# Mutations at the interface of a helical minibinder and a carrier domain-containing protein

The starting design was a 79-residue minibinder that rested its first two helices against a carrier domain-containing protein from Acidithiobacillus thiooxidans.

Target sequence: MSYPKTSKLPVVPKAGNSIRRRIGHMLAGFGFQDAPDWPEAHPVDLEALQLVELSLNIEAEFDVDFRDDLIPPHPNLGDFVDMVEAALRQTTVDRQDKRRDMRSY

Starting design: SIKEELLEIAKAQLRELKEEYKRLHREGSPKAIIVLLYTGEHYFYLLKFQEASEEEELRRLASIMEEIYNKAMEVVRSN

Backbone model:
Amino acid sequence: MSYPKTSKLPVVPKAGNSIRRRIGHMLAGFGFQDAPDWPEAHPVDLEALQLVELSLNIEAEFDVDFRDDLIPPHPNLGDFVDMVEAALRQTTVDRQDKRRDMRSY
Amino acid sequence: SIKEELLEIAKAQLRELKEEYKRLHREGSPKAIIVLLYTGEHYFYLLKFQEASEEEELRRLASIMEEIYNKAMEVVRSN
């Protein structure tokens, strides 16, 4: 009798559009109240200091480090989503490397 | 290219400024806001640098960013 709910075990949470909406919520704090509903193509029209502040807030929210990744000129929301997704993938790779998988001979 | 070489220097400057800000902010240092303002100013010129293509302008922008970086680091190192 062993039909455990497998959804607990190997399932990685789906990030979906939640990254986009969470960044949009931060942008609402800069005065863009409708930003949680913005598509990824929507420009992020902030001054340089605010862009730096936004990037620091994102790093803290998602517990990532953008390191050498540069915010492009004239960024859109998708550019930040892409930066977060790339940083999260690096974290996942690190966890797999730490597992000490016996398949590498 | 000269643009790629100068960009790598500017990226290293920005990364160091961000790291120093994070440390100073965590420590509660009043220097943190000063370094953040320099970081924003550095980034303003970095955005212009990314759009520029002429060597004279690239070198001018890189020089400005280096001056800002040096001023920020003087604050970081001050006691």

On binder helix 1, Lys11 and Arg15 lay along the target's Arg67, Asp68 and Leu70. Binder Lys18 and Tyr21 touched target Leu56, while Lys18 and Lys22 formed salt bridges with target Glu59. On helix 2, Leu36, Thr39, Tyr43 and Phe44 covered a largely nonpolar target patch that included Ala48, Leu49, Leu51 and Val52.

All structures and binding outcomes here were computed, not measured in an experiment. Each design was compared with its parent sequence, the best design up to that point.

## Gln50Met

Binder Gln50, on helix 2, originally rested against target Leu70. Gln50Met was expected to strengthen the complex and was carried forward. Met50 lay against target Asp69, and binder Lys11 left target Leu70 to form a salt bridge with that same aspartate. The benefit may therefore have been partly indirect.

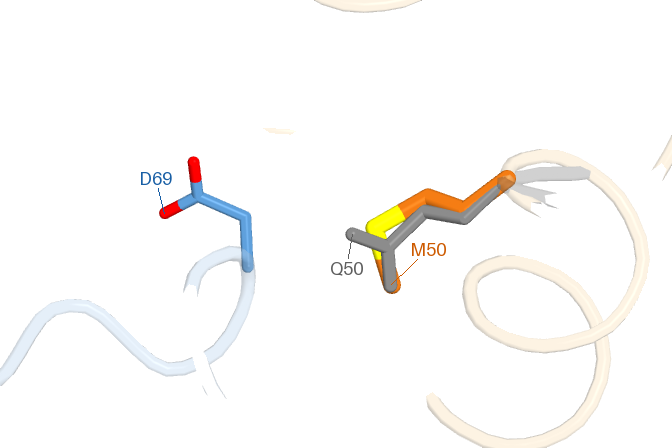
Gln50Met near target Asp69, with the old binder overlaid on the new pose, the old side chain in gray, the new one in orange and target residues in blue. Here and below, any dashes link polar atoms that lie close in one sampled model; some don't hold up in repeat predictions, and the text doesn't count them.

## Leu14Lys

Leu14, on binder helix 1, touched target Asp68. Lysine here rendered the binder less sticky in the prediction and was discarded. Although Lys14 made a salt bridge with Asp68, binder Lys22 lost its packing against target Glu59. An exposed ion pair may not have repaid the loss of leucine's nonpolar surface.

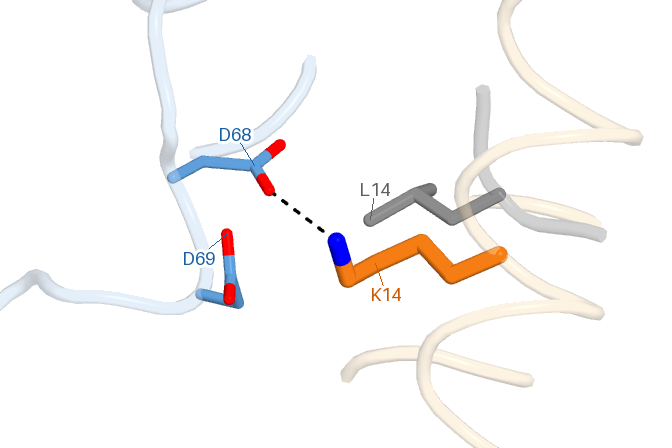
Leu14Lys beside target Asp68 and Asp69.

## Tyr43Lys

Lysine replaced binder Tyr43, which contacted target Ala48, Leu51, Val52 and Asp68 and hydrogen-bonded to the Asp68 backbone. The modelled grip loosened greatly. The binder could no longer be placed reliably, plausibly because a charge faced a nonpolar patch where the ring had been.

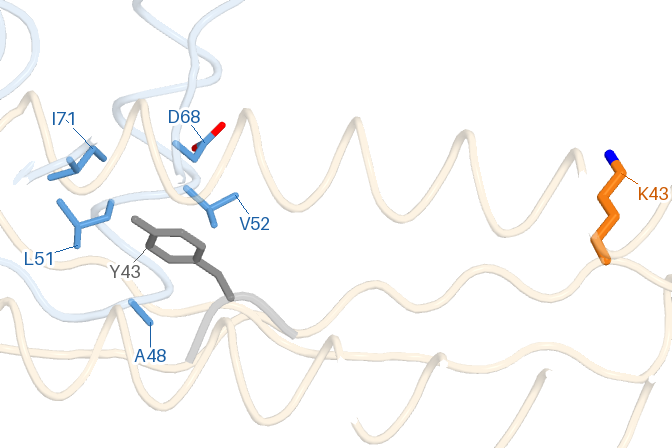
Tyr43Lys overlaid on the parent pose, with target Ala48, Leu51, Val52, Asp68 and Ile71.

## Gly40Phe

Gly40, on binder helix 2, only grazed target Ala48, Leu49 and Val52. With phenylalanine there, predicted binding deteriorated sharply, and no dependable pose emerged. Having no side chain probably let glycine bring the helix close to the target, leaving no room for a ring.

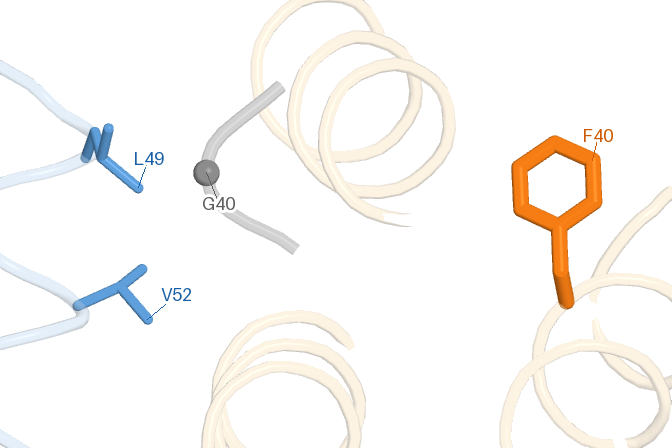
Gly40Phe overlaid on the parent pose, with target Leu49 and Val52.

## Tyr43Pro

Proline replaced binder Tyr43, the residue spanning the target's nonpolar patch and Asp68 backbone. The mutation was expected to weaken the complex severely, and the binder's position became uncertain. Proline lacks a backbone amide hydrogen, so it may have distorted helix 2 besides removing the tyrosine's contacts.

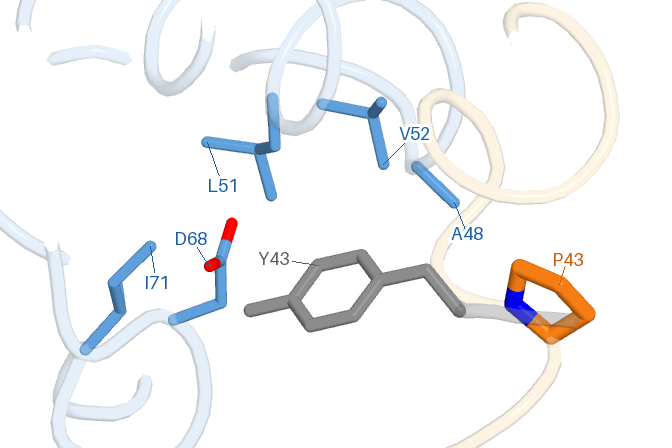
Tyr43Pro overlaid on the parent pose, with target Ala48, Leu51, Val52, Asp68 and Ile71.

## Tyr21Pro

Tyr21, on binder helix 1, leaned on target Leu56. Proline here made the modelled binder far less sticky. Pro21 held no steady contact, and binder Lys22 lost its packing against target Glu59, although binder Arg15 gained a salt bridge there. Reduced cover of Leu56 and a disturbed helix were both plausible causes.

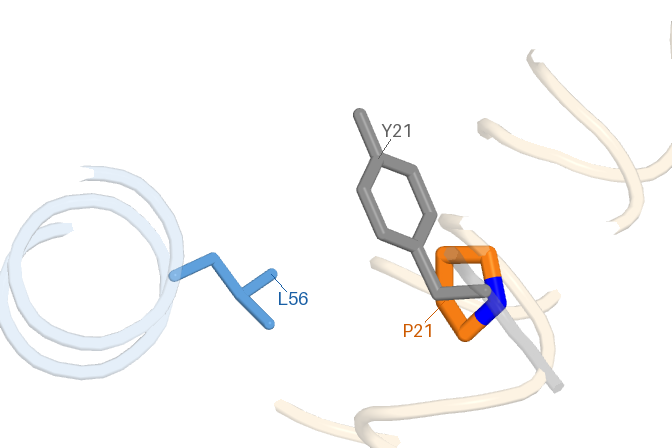
Tyr21Pro beside target Leu56.

## Met50Lys

Binder Met50, which lay against target Asp69, was changed to lysine. The predicted grip stayed about the same, and methionine was retained. Lys50 hydrogen-bonded to the backbone of target Asp69 and Ile71, suggesting that a long, flexible side chain could serve here through either packing or polar contacts.

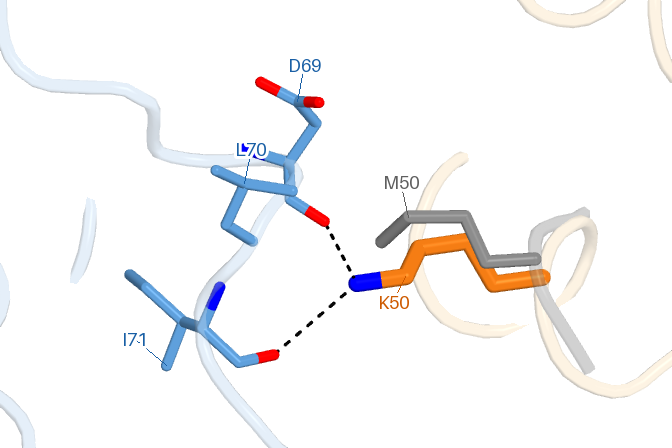
Met50Lys with target Asp69, Leu70 and Ile71.

## Lys18Met

Binder Lys18 formed salt bridges with target Glu59 and Asp68, hydrogen-bonded to target Ser55 and touched the adjacent Leu56. With methionine in its place, computed binding deteriorated. Met18 kept only the Leu56 contact, and binder Lys11 lost its salt bridge with target Asp69. Methionine apparently mimicked lysine's hydrocarbon stem but could not replace its charged tip between two acidic residues.

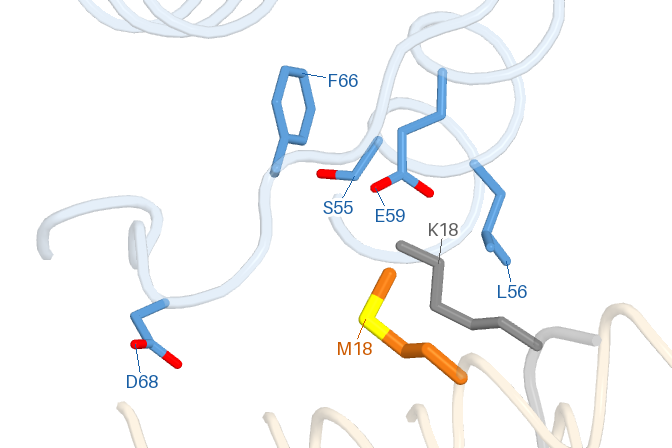
Lys18Met with target Ser55, Leu56, Glu59, Phe66 and Asp68.

## Leu14Ile + Leu37Ile + Tyr43Trp

In the parent sequence, Leu14 touched target Asp68, Leu37 brushed target Leu49, and Tyr43 linked the nonpolar patch to the target backbone. Leu14Ile + Leu37Ile + Tyr43Trp was expected to weaken the complex greatly.

Ile14 had no steady contact, while Ile37 remained marginal. Trp43 reached target Leu51, Val52, Ser55 and Ile71 but made no backbone hydrogen bond, and neither it nor binder Phe44 packed against target Ala48. The larger ring may have fitted poorly, although no single mutation could be blamed.

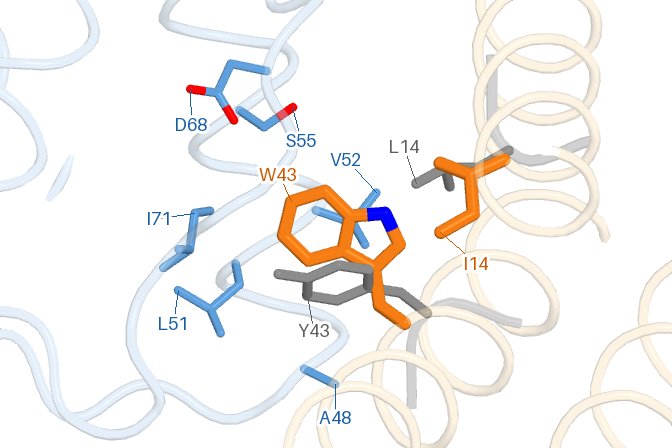
Tyr43Trp and Leu14Ile with target Ala48, Leu51, Val52, Ser55, Asp68 and Ile71.

## Tyr43Leu

Leucine alone replaced binder Tyr43 opposite target Ala48, Leu51, Val52 and Asp68. This rendered the binder far less sticky in the prediction, with no trustworthy placement. Leucine is nonpolar but shorter and lacks a hydroxyl, so hydrophobic character alone seemed insufficient in this parent sequence.

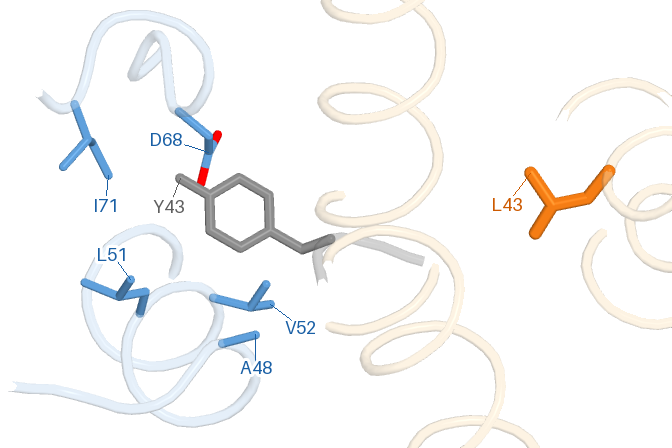
Tyr43Leu overlaid on the parent pose, with target Ala48, Leu51, Val52, Asp68 and Ile71.

## Leu14Phe + Arg15Asn + Tyr43Leu

The binder was altered by Leu14Phe + Arg15Asn + Tyr43Leu. Beforehand, Leu14 touched target Asp68, Arg15 had no steady partner, and Tyr43 held the nonpolar patch and the Asp68 backbone. The computed grip loosened greatly.

Phe14 met target Val52, Leu43 touched target Ala48 and Val52, and Asn15 made no lasting contact. The tyrosine's hydrogen bond was gone, as was that between binder Lys18 and target Ser55. These polar losses may have contributed, but the mutations' effects could not be separated.

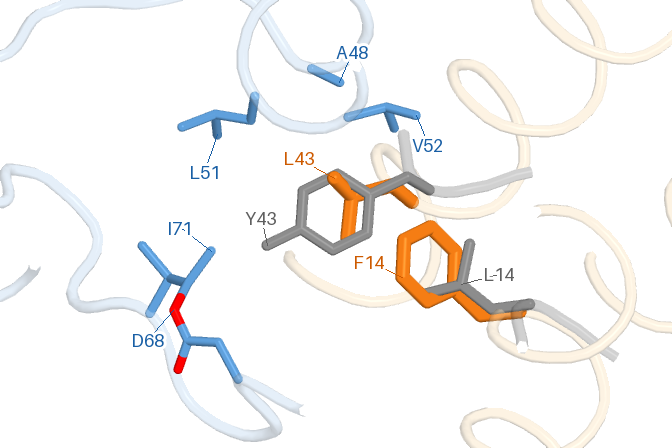
Tyr43Leu and Leu14Phe with target Ala48, Leu51, Val52, Asp68 and Ile71.

## Glu27Gln + Tyr43Leu + Leu47Gln

Binder Glu27 had no steady target contact, Tyr43 engaged the nonpolar patch and the target's Asp68 backbone, and Leu47 grazed target Ala48 and Leu51. Glu27Gln + Tyr43Leu + Leu47Gln was expected to strengthen the complex. This design, which also carried Met50, became the parent sequence.

Leu43 covered target Ala48, Leu51 and Val52, Gln47 hydrogen-bonded to the backbone of target Ile71, and Gln27 remained without a partner. Binder Leu14 gained contact with target Asp69, while binder Lys11 lost its salt bridge there.

Because Tyr43Leu alone had been strongly unfavorable, one or both glutamines evidently compensated. Gln47 was the likelier candidate, since it supplied a backbone hydrogen bond while leucine supplied the packing, dividing the tyrosine's two roles between them. Neither glutamine was tested separately.

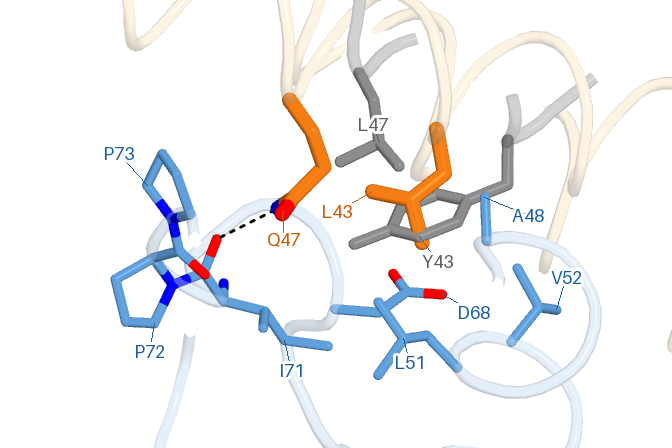
Tyr43Leu and Leu47Gln with target Ala48, Leu51, Val52, Asp68, Ile71, Pro72 and Pro73.

## Leu14Tyr + Phe44Lys + Glu67Asp

Binder Leu14 now touched target Asp68 and Asp69, Phe44 only skimmed target Ala48, and Glu67, on binder helix 3, had no steady contact. Leu14Tyr + Phe44Lys + Glu67Asp left the modelled binder about as sticky as before and was not kept.

Tyr14 added contact with target Val52 and a hydrogen bond to Asp68, while binder Lys44 stayed marginal and Asp67 stayed unengaged. The mutations may each have been tolerated, or small effects may have cancelled.

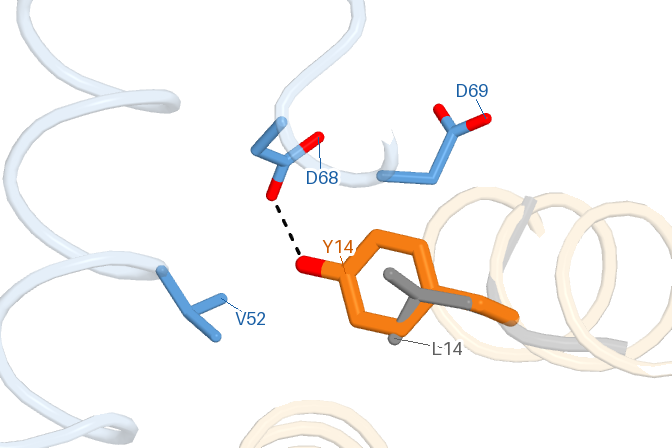
Leu14Tyr with target Val52, Asp68 and Asp69.

## Gly40Phe in the Leu43 background

Phenylalanine again replaced binder Gly40, which still lightly touched target Ala48, Leu49 and Val52. The predicted grip loosened greatly. The binder adopted a different pose, with Phe40 against target Glu53 and Leu56. As in the earlier background, the ring probably could not fit where glycine had sat.

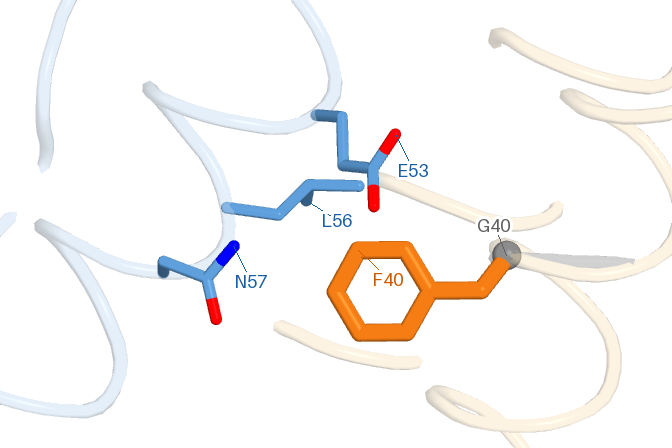
Gly40Phe with target Glu53, Leu56 and Asn57, the old binder overlaid on the new pose.

## Lys22Thr + Leu36Ala + Phe44Leu

Binder Lys22 touched target Leu56 and paired with target Glu59, Leu36 rested on target Leu49, and Phe44 grazed target Ala48. With Lys22Thr + Leu36Ala + Phe44Leu, predicted binding deteriorated sharply.

Thr22 lost the salt bridge and scarcely reached Leu56, and Ala36 only brushed Leu49. Leu44 settled against Ala48, and binder Arg15 gained salt bridges with target Glu59 and Asp65. Shortening residues 22 and 36 likely outweighed these gains, although neither change was isolated.

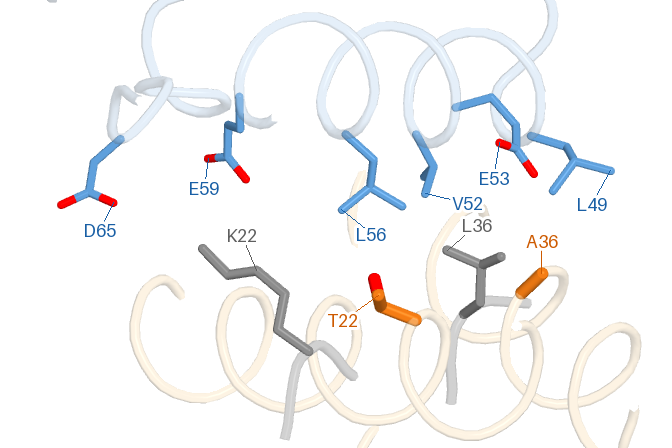
Leu36Ala and Lys22Thr with target Leu49, Val52, Glu53, Leu56, Glu59 and Asp65.

## Leu37Lys

Binder Leu37 made only glancing contact with target Leu49. Leu37Lys was expected to leave the complex essentially unchanged and was not adopted. Lys37 touched Leu49 just as lightly, suggesting a position at the interface edge where a charge could remain in water.

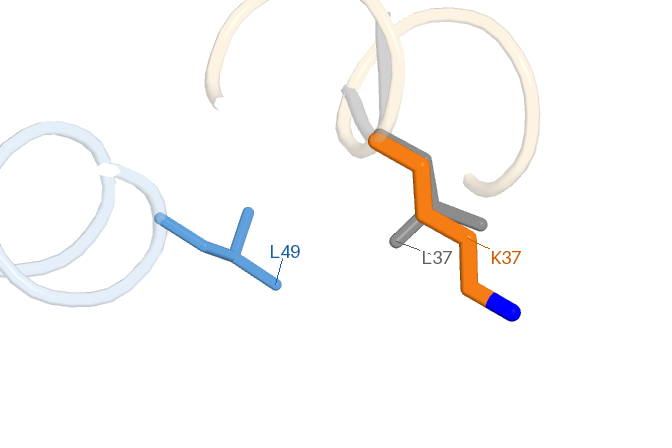
Leu37Lys beside target Leu49.

## The final design and the target's preferences

The best design carried Glu27Gln + Tyr43Leu + Leu47Gln + Gln50Met. It was predicted to bind far better than the starting design, and its interface was modelled with confidence.

Final sequence: SIKEELLEIAKAQLRELKEEYKRLHRQGSPKAIIVLLYTGEHLFYLQKFMEASEEEELRRLASIMEEIYNKAMEVVRSN

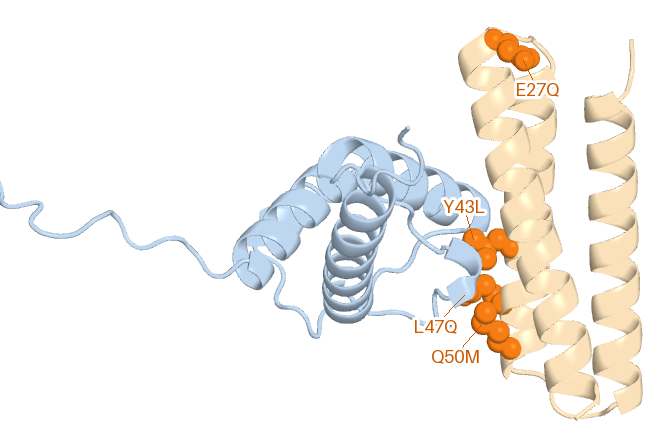
The final complex, with the target in pale blue, the binder in pale orange and side chains that differ from the start as orange spheres.

On binder helix 1, the predictions favored long, positively charged side chains facing the target's acidic residues. Lys18, bridging target Glu59 and Asp68, had the clearest support, while Lys22 paired with Glu59 and Arg15 with target Asp69. Position 14 did better with leucine than lysine, and Tyr21 provided cover for target Leu56.

On helix 2, they favored a close fit to the target's nonpolar patch, made by binder Leu36, Thr39, a tiny residue at 40 and a hydrophobic one at 43. This packing appeared to need a nearby hydrogen bond to the target backbone, supplied by Tyr43 or, alongside Leu43, by Gln47. Binder Met50 and Glu51 extended the final interface to target Pro73 and His74, and position 37 tolerated a charge.

The predictions disfavored a bulky ring at binder position 40, proline at 21 or 43, lysine at 14 or 43, loss of the charge at 18, and removal of Tyr43 without a replacement for its hydrogen bond.